# Minibinder variants against a DUF4265 domain-containing protein

The target is a DUF4265 domain-containing protein from Paenibacillus baekrokdamisoli.

Target sequence: MQLCFDGMGREIEILDVTQIDVDTVRMEENPIFTDRVSFGDIIKVREDKDTYHYIETLKKSKLARYTWLLTKEASESQALMELKNQVMRMNGNFQQVFGGLVIINVPVDSEFNVEEAINNIVER

Starting minibinder: SSILARLLLALVKVILKLLSEEDEEIAEEIIELAEEVAEEDTEEAISDLIEYLEEEFGHAISEDFVRYIFIKRQ

All structures and effects on binding described here are computed, not measured.

## I15F, E56Q, F70Y and R73H

In the starting binder, I15 on helix 1 rests against target L69, and E56 on helix 3 makes a main-chain hydrogen bond with target K72. In the tail, F70 touches target I12, while R73 has no lasting partner. With all four substitutions, the variant is expected to be a stronger binder, and it becomes the parent sequence.

F15 reaches target F98 and L101 as well as L69, Q56 keeps the backbone bond, and neither Y70 nor H73 holds a contact. Binder R67 loses its main-chain pairing with target I14, and binder Y68 leaves target I32. Fuller coverage of a hydrophobic patch by the F15 ring plausibly outweighs these losses, although its contribution is not isolated.

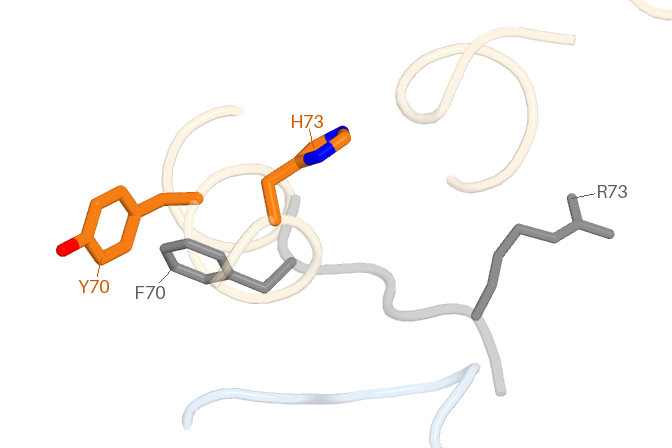
F70Y and R73H, with the old binder superposed on the new pose; old side chains are gray, new ones orange and target residues blue, though none is near enough to appear here. Dashes in these pictures mark polar contacts in a single prediction; the text counts only contacts that most of the models share.

## A10L, L18V and Y68G

On helix 1, A10 meets target F33 and L18 lies across target T67 and L69. The loop residue Y68 contacts target E13 and F98. This variant is expected to be a much weaker binder.

L10 adds target E11 and V18 adds target W68, but G68 only grazes target I14. Touching new residues need not mean fitting better, and removing the tyrosine ring probably costs both packing and backbone rigidity.

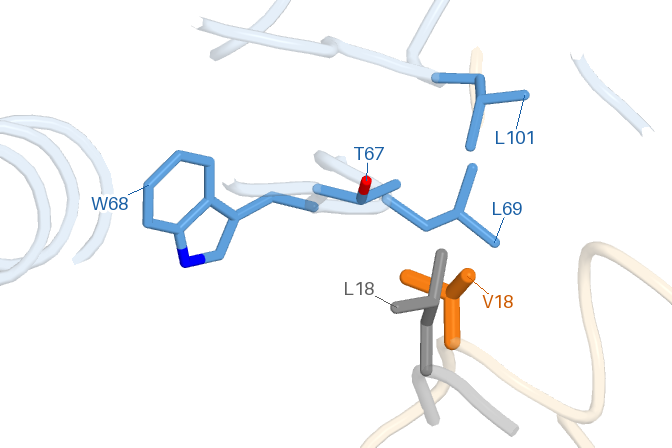
L18V beside target T67, W68, L69 and L101.

## F57Y, K72R and Q74D

Binder F57, on helix 3, sits against target L69 and bonds through its backbone to target G100. In the tail, binder K72 touches target E11 and Q74 is free. A far weaker binder is expected, and the model cannot place it reliably. The tail substitutions may contribute, but I suspect the added hydroxyl, which could be costly to bury beside a leucine.

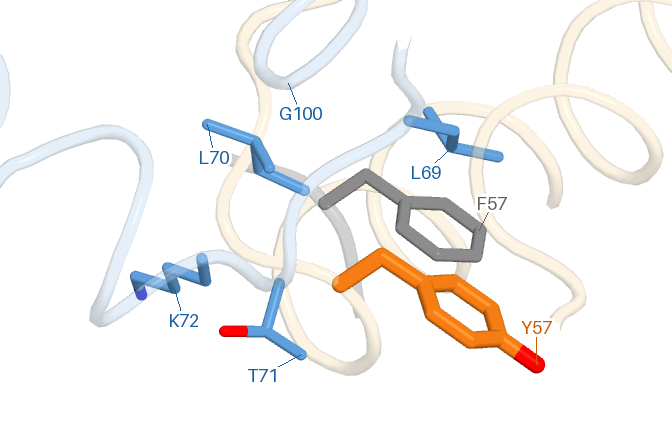
F57Y superposed on the parent's pose, near target L69, K72 and G100.

## F15N and K72D

Binder F15 covers target L69, F98 and L101, while binder K72 lies against target E11. The pair is expected to make a much weaker binder, with no dependable docking. Asparagine puts a small polar amide on a hydrophobic surface, and aspartate brings negative charge toward a glutamate. Either could hurt.

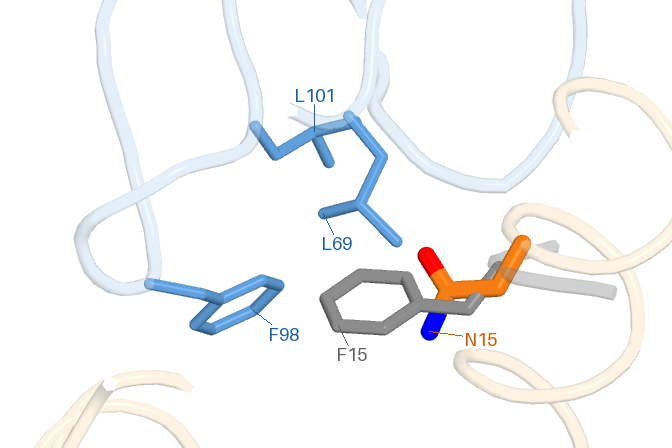
F15N with target L69, F98 and L101.

## L11I, E55K, F57I and F65Y

L11 on helix 1 bridges target F33 and F98, and F65 on helix 4 also meets target F98. On helix 3, E55 brushes target K72 and F57 contacts target L69 and G100. We expect a far weaker binder, whose position on the target is unresolved. Isoleucine branches close to the backbone, so it may fill neither the leucine's space nor the phenylalanine's. K55 could also repel the target lysine.

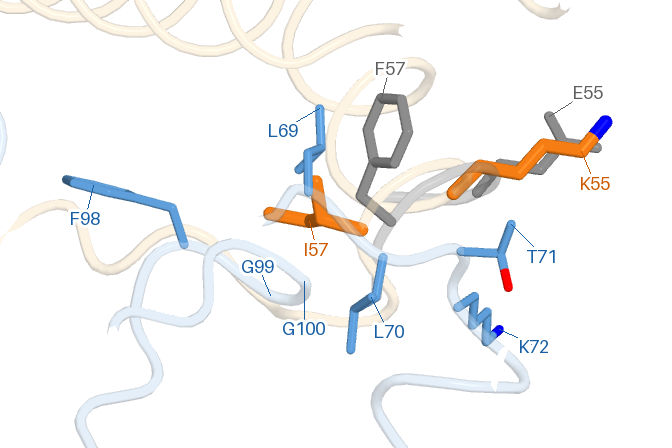
F57I and E55K superposed on the parent's pose, near target L69, K72, F98 and G100.

## E24R, F65V and K72V

E24, on helix 2, has no regular contact with the target. Binder F65 leans on target F98, and binder K72 on target E11. The variant is expected to be a stronger binder and takes over as the parent sequence.

R24 still has no partner, V65 retains target F98, and V72 just skims target I12. These contacts do not explain the gain, though they suggest that neither the ring at 65 nor the lysine at 72 is essential.

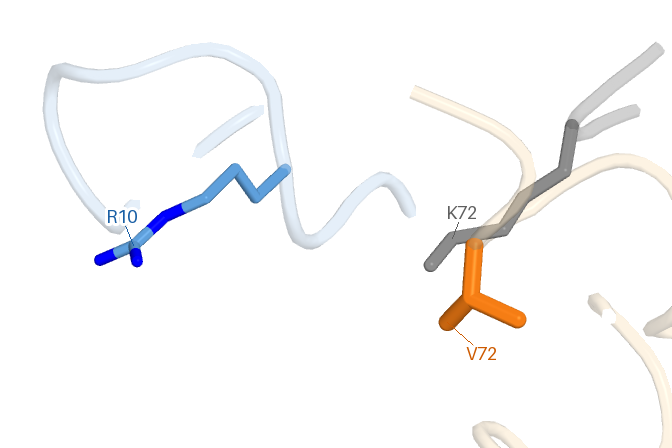
K72V near target R10, with the old binder superposed on the new pose.

## L11Y, V14A, F15M and Q56E

On helix 1, L11 touches target F33 and F98, V14 touches target F33 and L101, and F15 spans target L69, F98 and L101. Binder Q56 pairs its backbone with target K72. The result is expected to be a much weaker binder, and no clear binding mode emerges. Enlarging one side chain, trimming another and making a third flexible probably spoils the shape of the helix face.

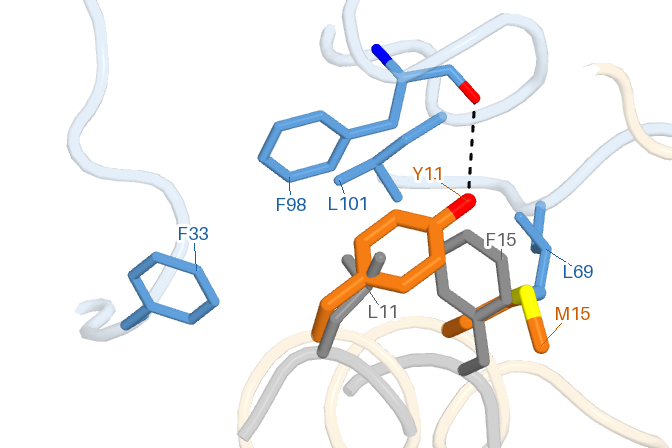
F15M and L11Y among target F33, L69, F98 and L101.

## E54W, D64A, I71Y and Q74D

D64 on helix 4 lies against target F98 and hydrogen-bonds to its backbone. Binder I71 rests on target I14, while binder E54 and Q74 only skirt target K72 and Q2, respectively. Here a far weaker binder is expected, without a trustworthy pose. Alanine cannot supply the aspartate's side-chain hydrogen bond, a plausible cause, although the new aromatic bulk could also interfere.

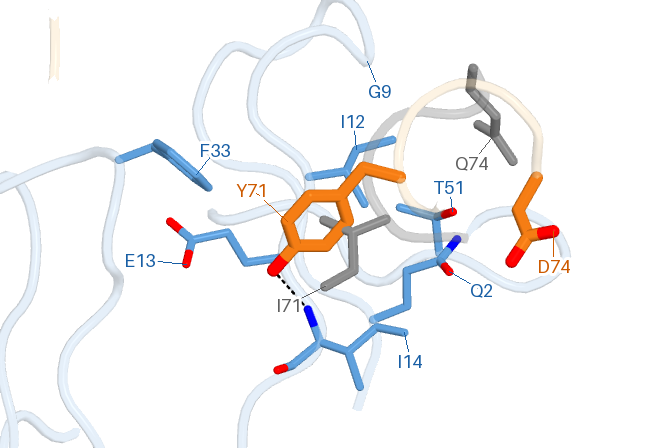
I71Y and Q74D near target Q2, I12, E13 and I14.

## L11F, F15H, L18Y and R67K

Along helix 1, L11 contacts target F33 and F98, F15 contacts target L69, F98 and L101, and L18 contacts target T67 and L69. Binder R67 has no stable partner. This combination is expected to be a much weaker binder.

F11 keeps both phenylalanines and K67 stays unengaged, but H15 loses target L101, Y18 loses target L69, and binder L7 comes off target F33. The new rings, two of them more polar, seem to seat the helix less closely.

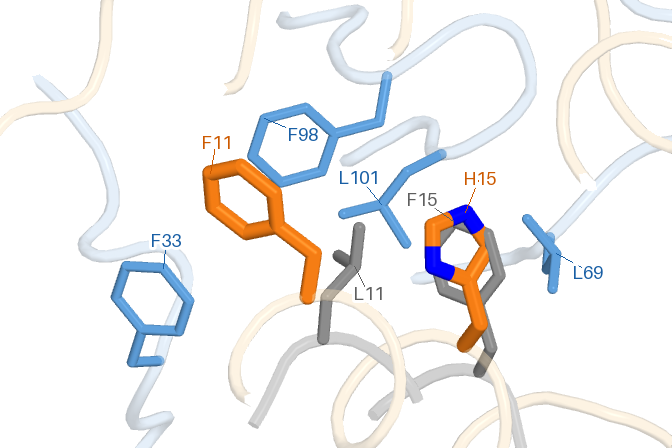
F15H and L11F with target F33, L69, F98 and L101.

## L7P, L18K, E55F and I61F

Binder L7 lies on target F33, L18 on target T67 and L69, and I61, in helix 4, on target F98. Binder E55 is at the fringe of target K72. The variant is expected to be a far weaker binder, and its placement is uncertain. Proline tends to disrupt a helix and lysine brings charge to a largely nonpolar contact, so helix 1 may suffer twice.

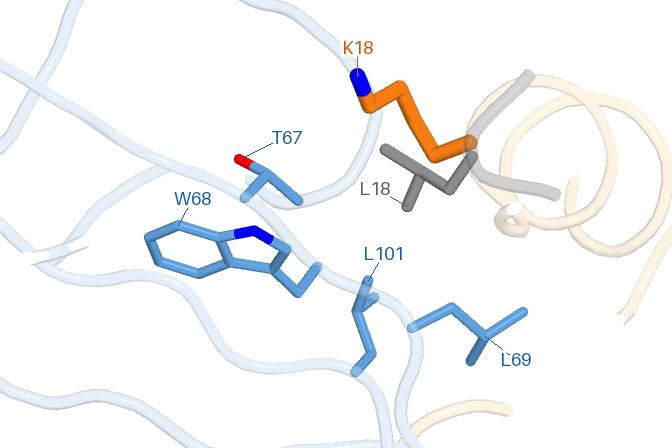
L18K superposed on the parent's pose, beside target T67, W68, L69 and L101.

## L11F, L18I and F57V

Binder L11 sits between target F33 and F98, and binder L18 covers target T67 and L69. Binder F57 also touches target L69, with backbone hydrogen bonds to target S75 and G100. A much weaker binder is expected, for which no convincing complex forms. All the replacements are hydrophobic, suggesting that shape matters too. Valine in particular lacks phenylalanine's reach.

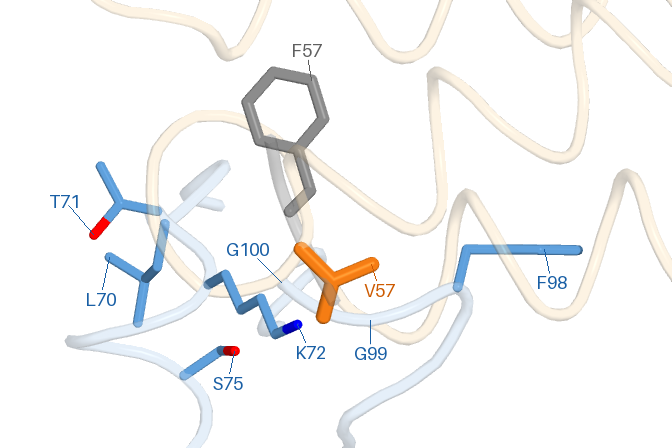
F57V superposed on the parent's pose, near target K72, S75 and G100.

## A10V, F15K, L18Y and A60R

Binder A10 faces target F33, F15 covers target L69, F98 and L101, and L18 meets target T67 and L69. The loop residue A60 lightly touches target G99. Together the substitutions are expected to give a far weaker binder with no settled orientation. Burying a lysine in place of the F15 ring looks the greatest liability, though the other three all add bulk.

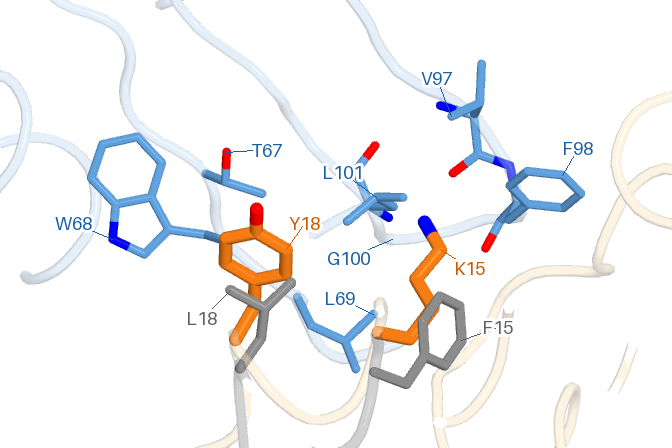
L18Y and F15K superposed on the parent's pose, near target T67, L69, F98 and L101.

## L11M, L19I, F57M and I61M

Binder L11 and I61 both contact target F98, with L11 also reaching target F33. Binder L19 and F57 share target L69, and the F57 backbone bonds to target S75 and G100. This variant is expected to be a much weaker binder.

Each new residue keeps its predecessor's partners, and the only loss is between binder V65 and target F98. That hardly explains so large a drop. Flexible methionines may pack less firmly or support the binder's fold less well.

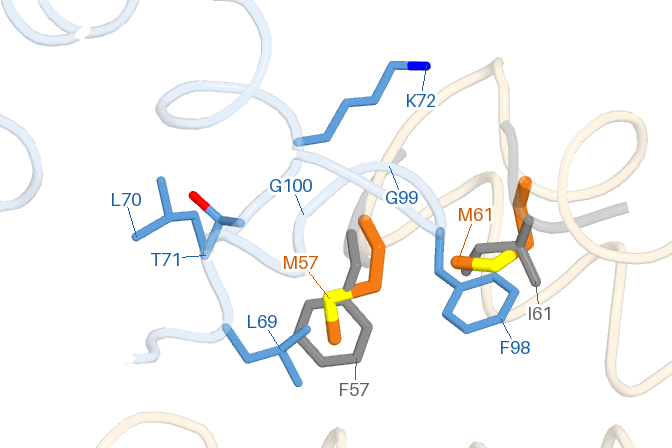
F57M and I61M near target L69, F98, G99 and G100.

## L7V, Q56E and Y68G

Binder L7 touches target F33, Q56 pairs with the backbone of target K72, and Y68 rests on target F98. The variant is expected to be a weaker binder.

E56 preserves the main-chain bond, but V7 no longer holds target F33, and G68 merely brushes target I14. Lost packing on the target's phenylalanines is the likely cost. Y68G also appeared in the steeper fall with A10L and L18V, so it may not account for all of that one.

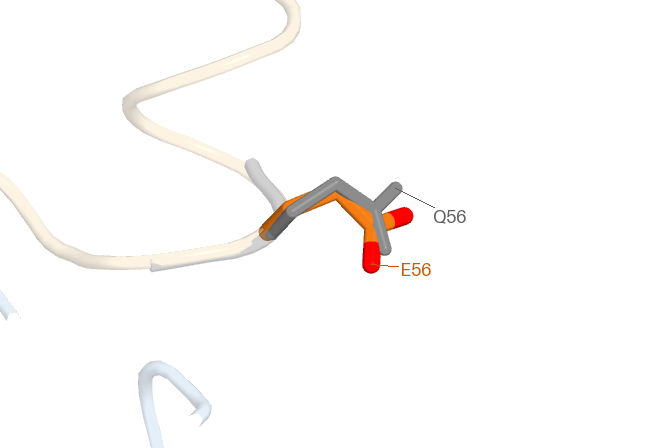
Q56E, with no target residue near enough to be drawn.

## L18I, Q56I, R67T and Y68F

Binder L18 contacts target T67 and L69, Q56 bonds to the main chain of target K72, and Y68 touches target F98. Binder R67 is unengaged. We expect a far weaker binder, and the model finds no reliable pose. Without contacts the cause is unclear, but isoleucine and threonine both branch near the backbone and suit helices less well than the residues they replace.

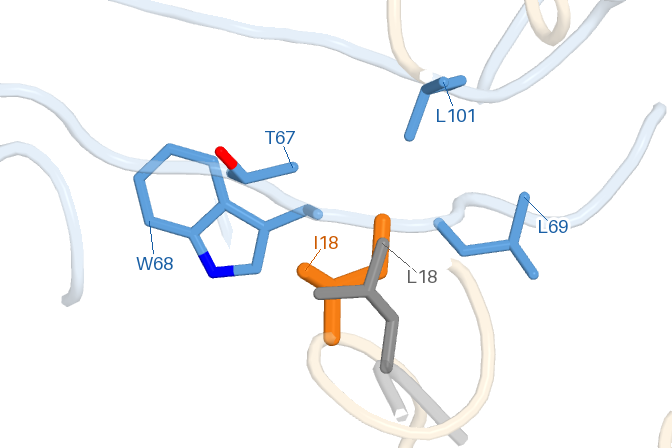
L18I superposed on the parent's pose, beside target T67, W68, L69 and L101.

## L11R, V14Y, Q56M and I71N

Binder L11 and V14 share target F33 and reach target F98 and L101, respectively. Binder Q56 pairs with the backbone of target K72, and binder I71 lies on target I14. The variant is expected to be a much weaker binder and cannot be docked with any certainty. Arginine puts charge between aromatic rings, and tyrosine probably overfills the valine's space.

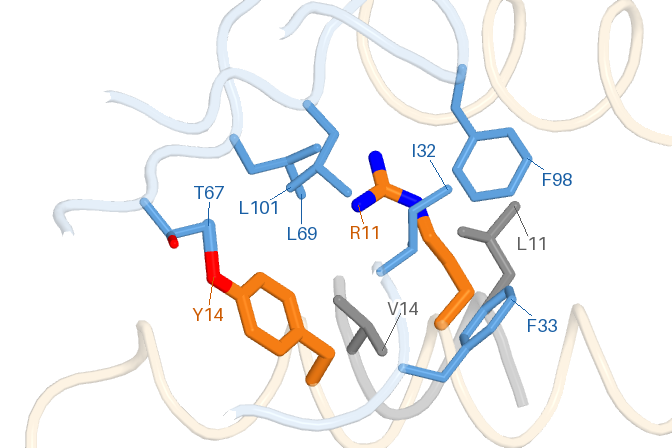
V14Y and L11R near target I32, F33, F98 and L101.

## F57D, R67H and Q74R

Binder F57 contacts target L69 while its backbone bonds to target S75 and G100. Binder R67 has no persistent contact, and Q74 grazes target Q2. A far weaker binder is expected, with its pose undetermined. Since the other two positions do little at the interface, swapping a ring for a short, charged aspartate is the likeliest cause.

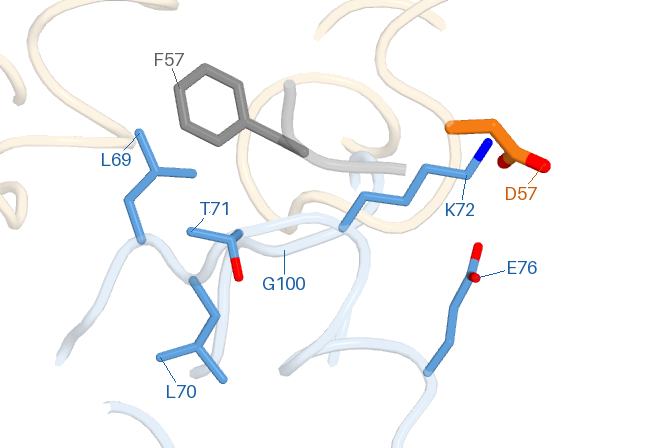
F57D superposed on the parent's pose, near target L69, K72, E76 and G100.

## G58Q and I61F

G58, in the loop after helix 3, passes close to target K72, S75, E76 and G99. Binder I61 sits on target F98. This pair is expected to make a much weaker binder.

Q58 contacts target K72, hydrogen-bonds to target E76 and pairs its backbone with target G99, and binder R67 gains a salt bridge to target E29. F61 keeps target F98, but binder F15 and V65 both lose it. The larger ring may crowd out its neighbours, or the loop may need glycine's flexibility. The added polar contacts apparently do not compensate.

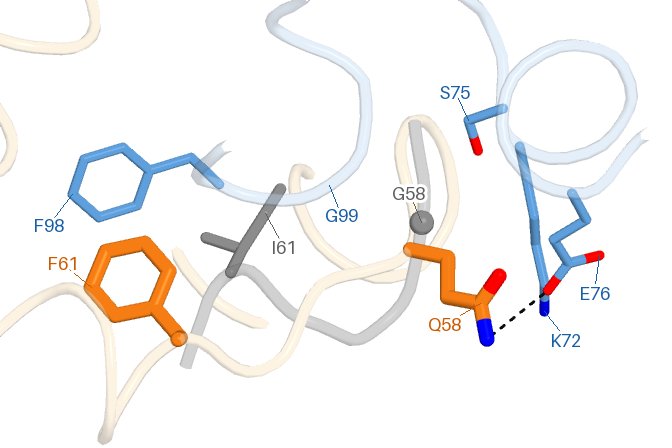
G58Q and I61F with target K72, S75, E76, F98 and G99.

## H59G and I71M

Binder H59, in the same loop, only brushes target E76, and I71 in the tail rests on target I14. The variant is expected to be a stronger binder and becomes the parent sequence.

G59 lies lightly against target E76 and G99, M71 just reaches target R10, and binder Y68 regains target E13. Glycine may ease the turn into helix 4, but these small contact changes leave the cause uncertain.

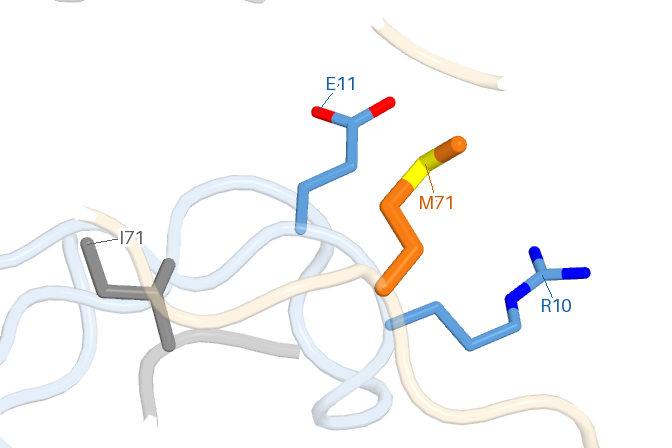
I71M near target R10 and E11, with the old binder superposed on the new pose.

## The resulting design

That last variant is the best overall. It is expected to be a far stronger binder than the starting design, and its interface is modelled with confidence. It carries I15F, E24R, E56Q, H59G, F65V, F70Y, I71M, K72V and R73H.

Final sequence: SSILARLLLALVKVFLKLLSEEDREIAEEIIELAEEVAEEDTEEAISDLIEYLEEQFGGAISEDVVRYIYMVHQ

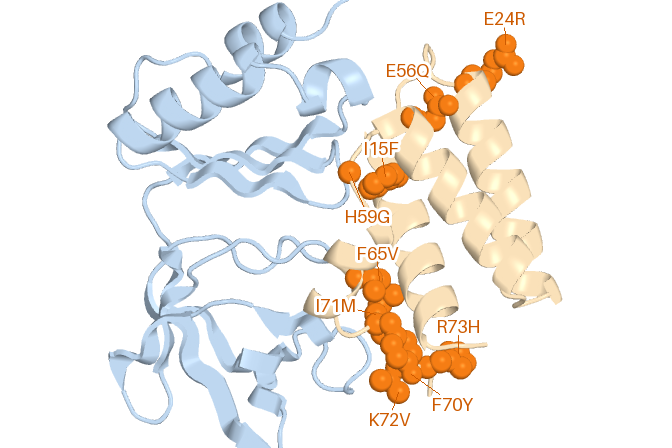
The final complex, with the target pale blue, the binder pale orange and side chains that differ from the start as orange spheres.

## What this target wants

The predictions favor close hydrophobic packing over target F33, L69, F98 and L101. Helix 1 supplies much of it, with binder L7, A10 and V14 on target F33, L11 on target F98, F15 across target L69, F98 and L101, and L18 and the adjoining L19 on target L69. Binder F57, I61 and Y68 complete the cover. The preferred side chains are aromatic at 15, 57 and 68, small at 10 and 14, and medium-sized aliphatic at 7, 11, 18, 19 and 61.

Polar contacts border this patch. The binder's backbone at 56 and 57 bonds to target K72, S75 and G100, and binder D64 bonds to the main chain of target F98. In the final model, binder R67 also pairs with target I14 and forms a salt bridge with target E29. Glycines at 58 and 59 are favored, while position 65 and the tail from 70 to 73 accept some change.

The models argue against charge or proline on the contact face of helix 1, and against stripping the ring from 68. Even conservative substitutions at 11, 15, 18, 57 and 61 appear only in variants expected to bind much more weakly, apart from I15F itself. Because substitutions always come in groups, these preferences remain inferences, but they favor preserving the shape of the hydrophobic core over adding polar contacts at its rim.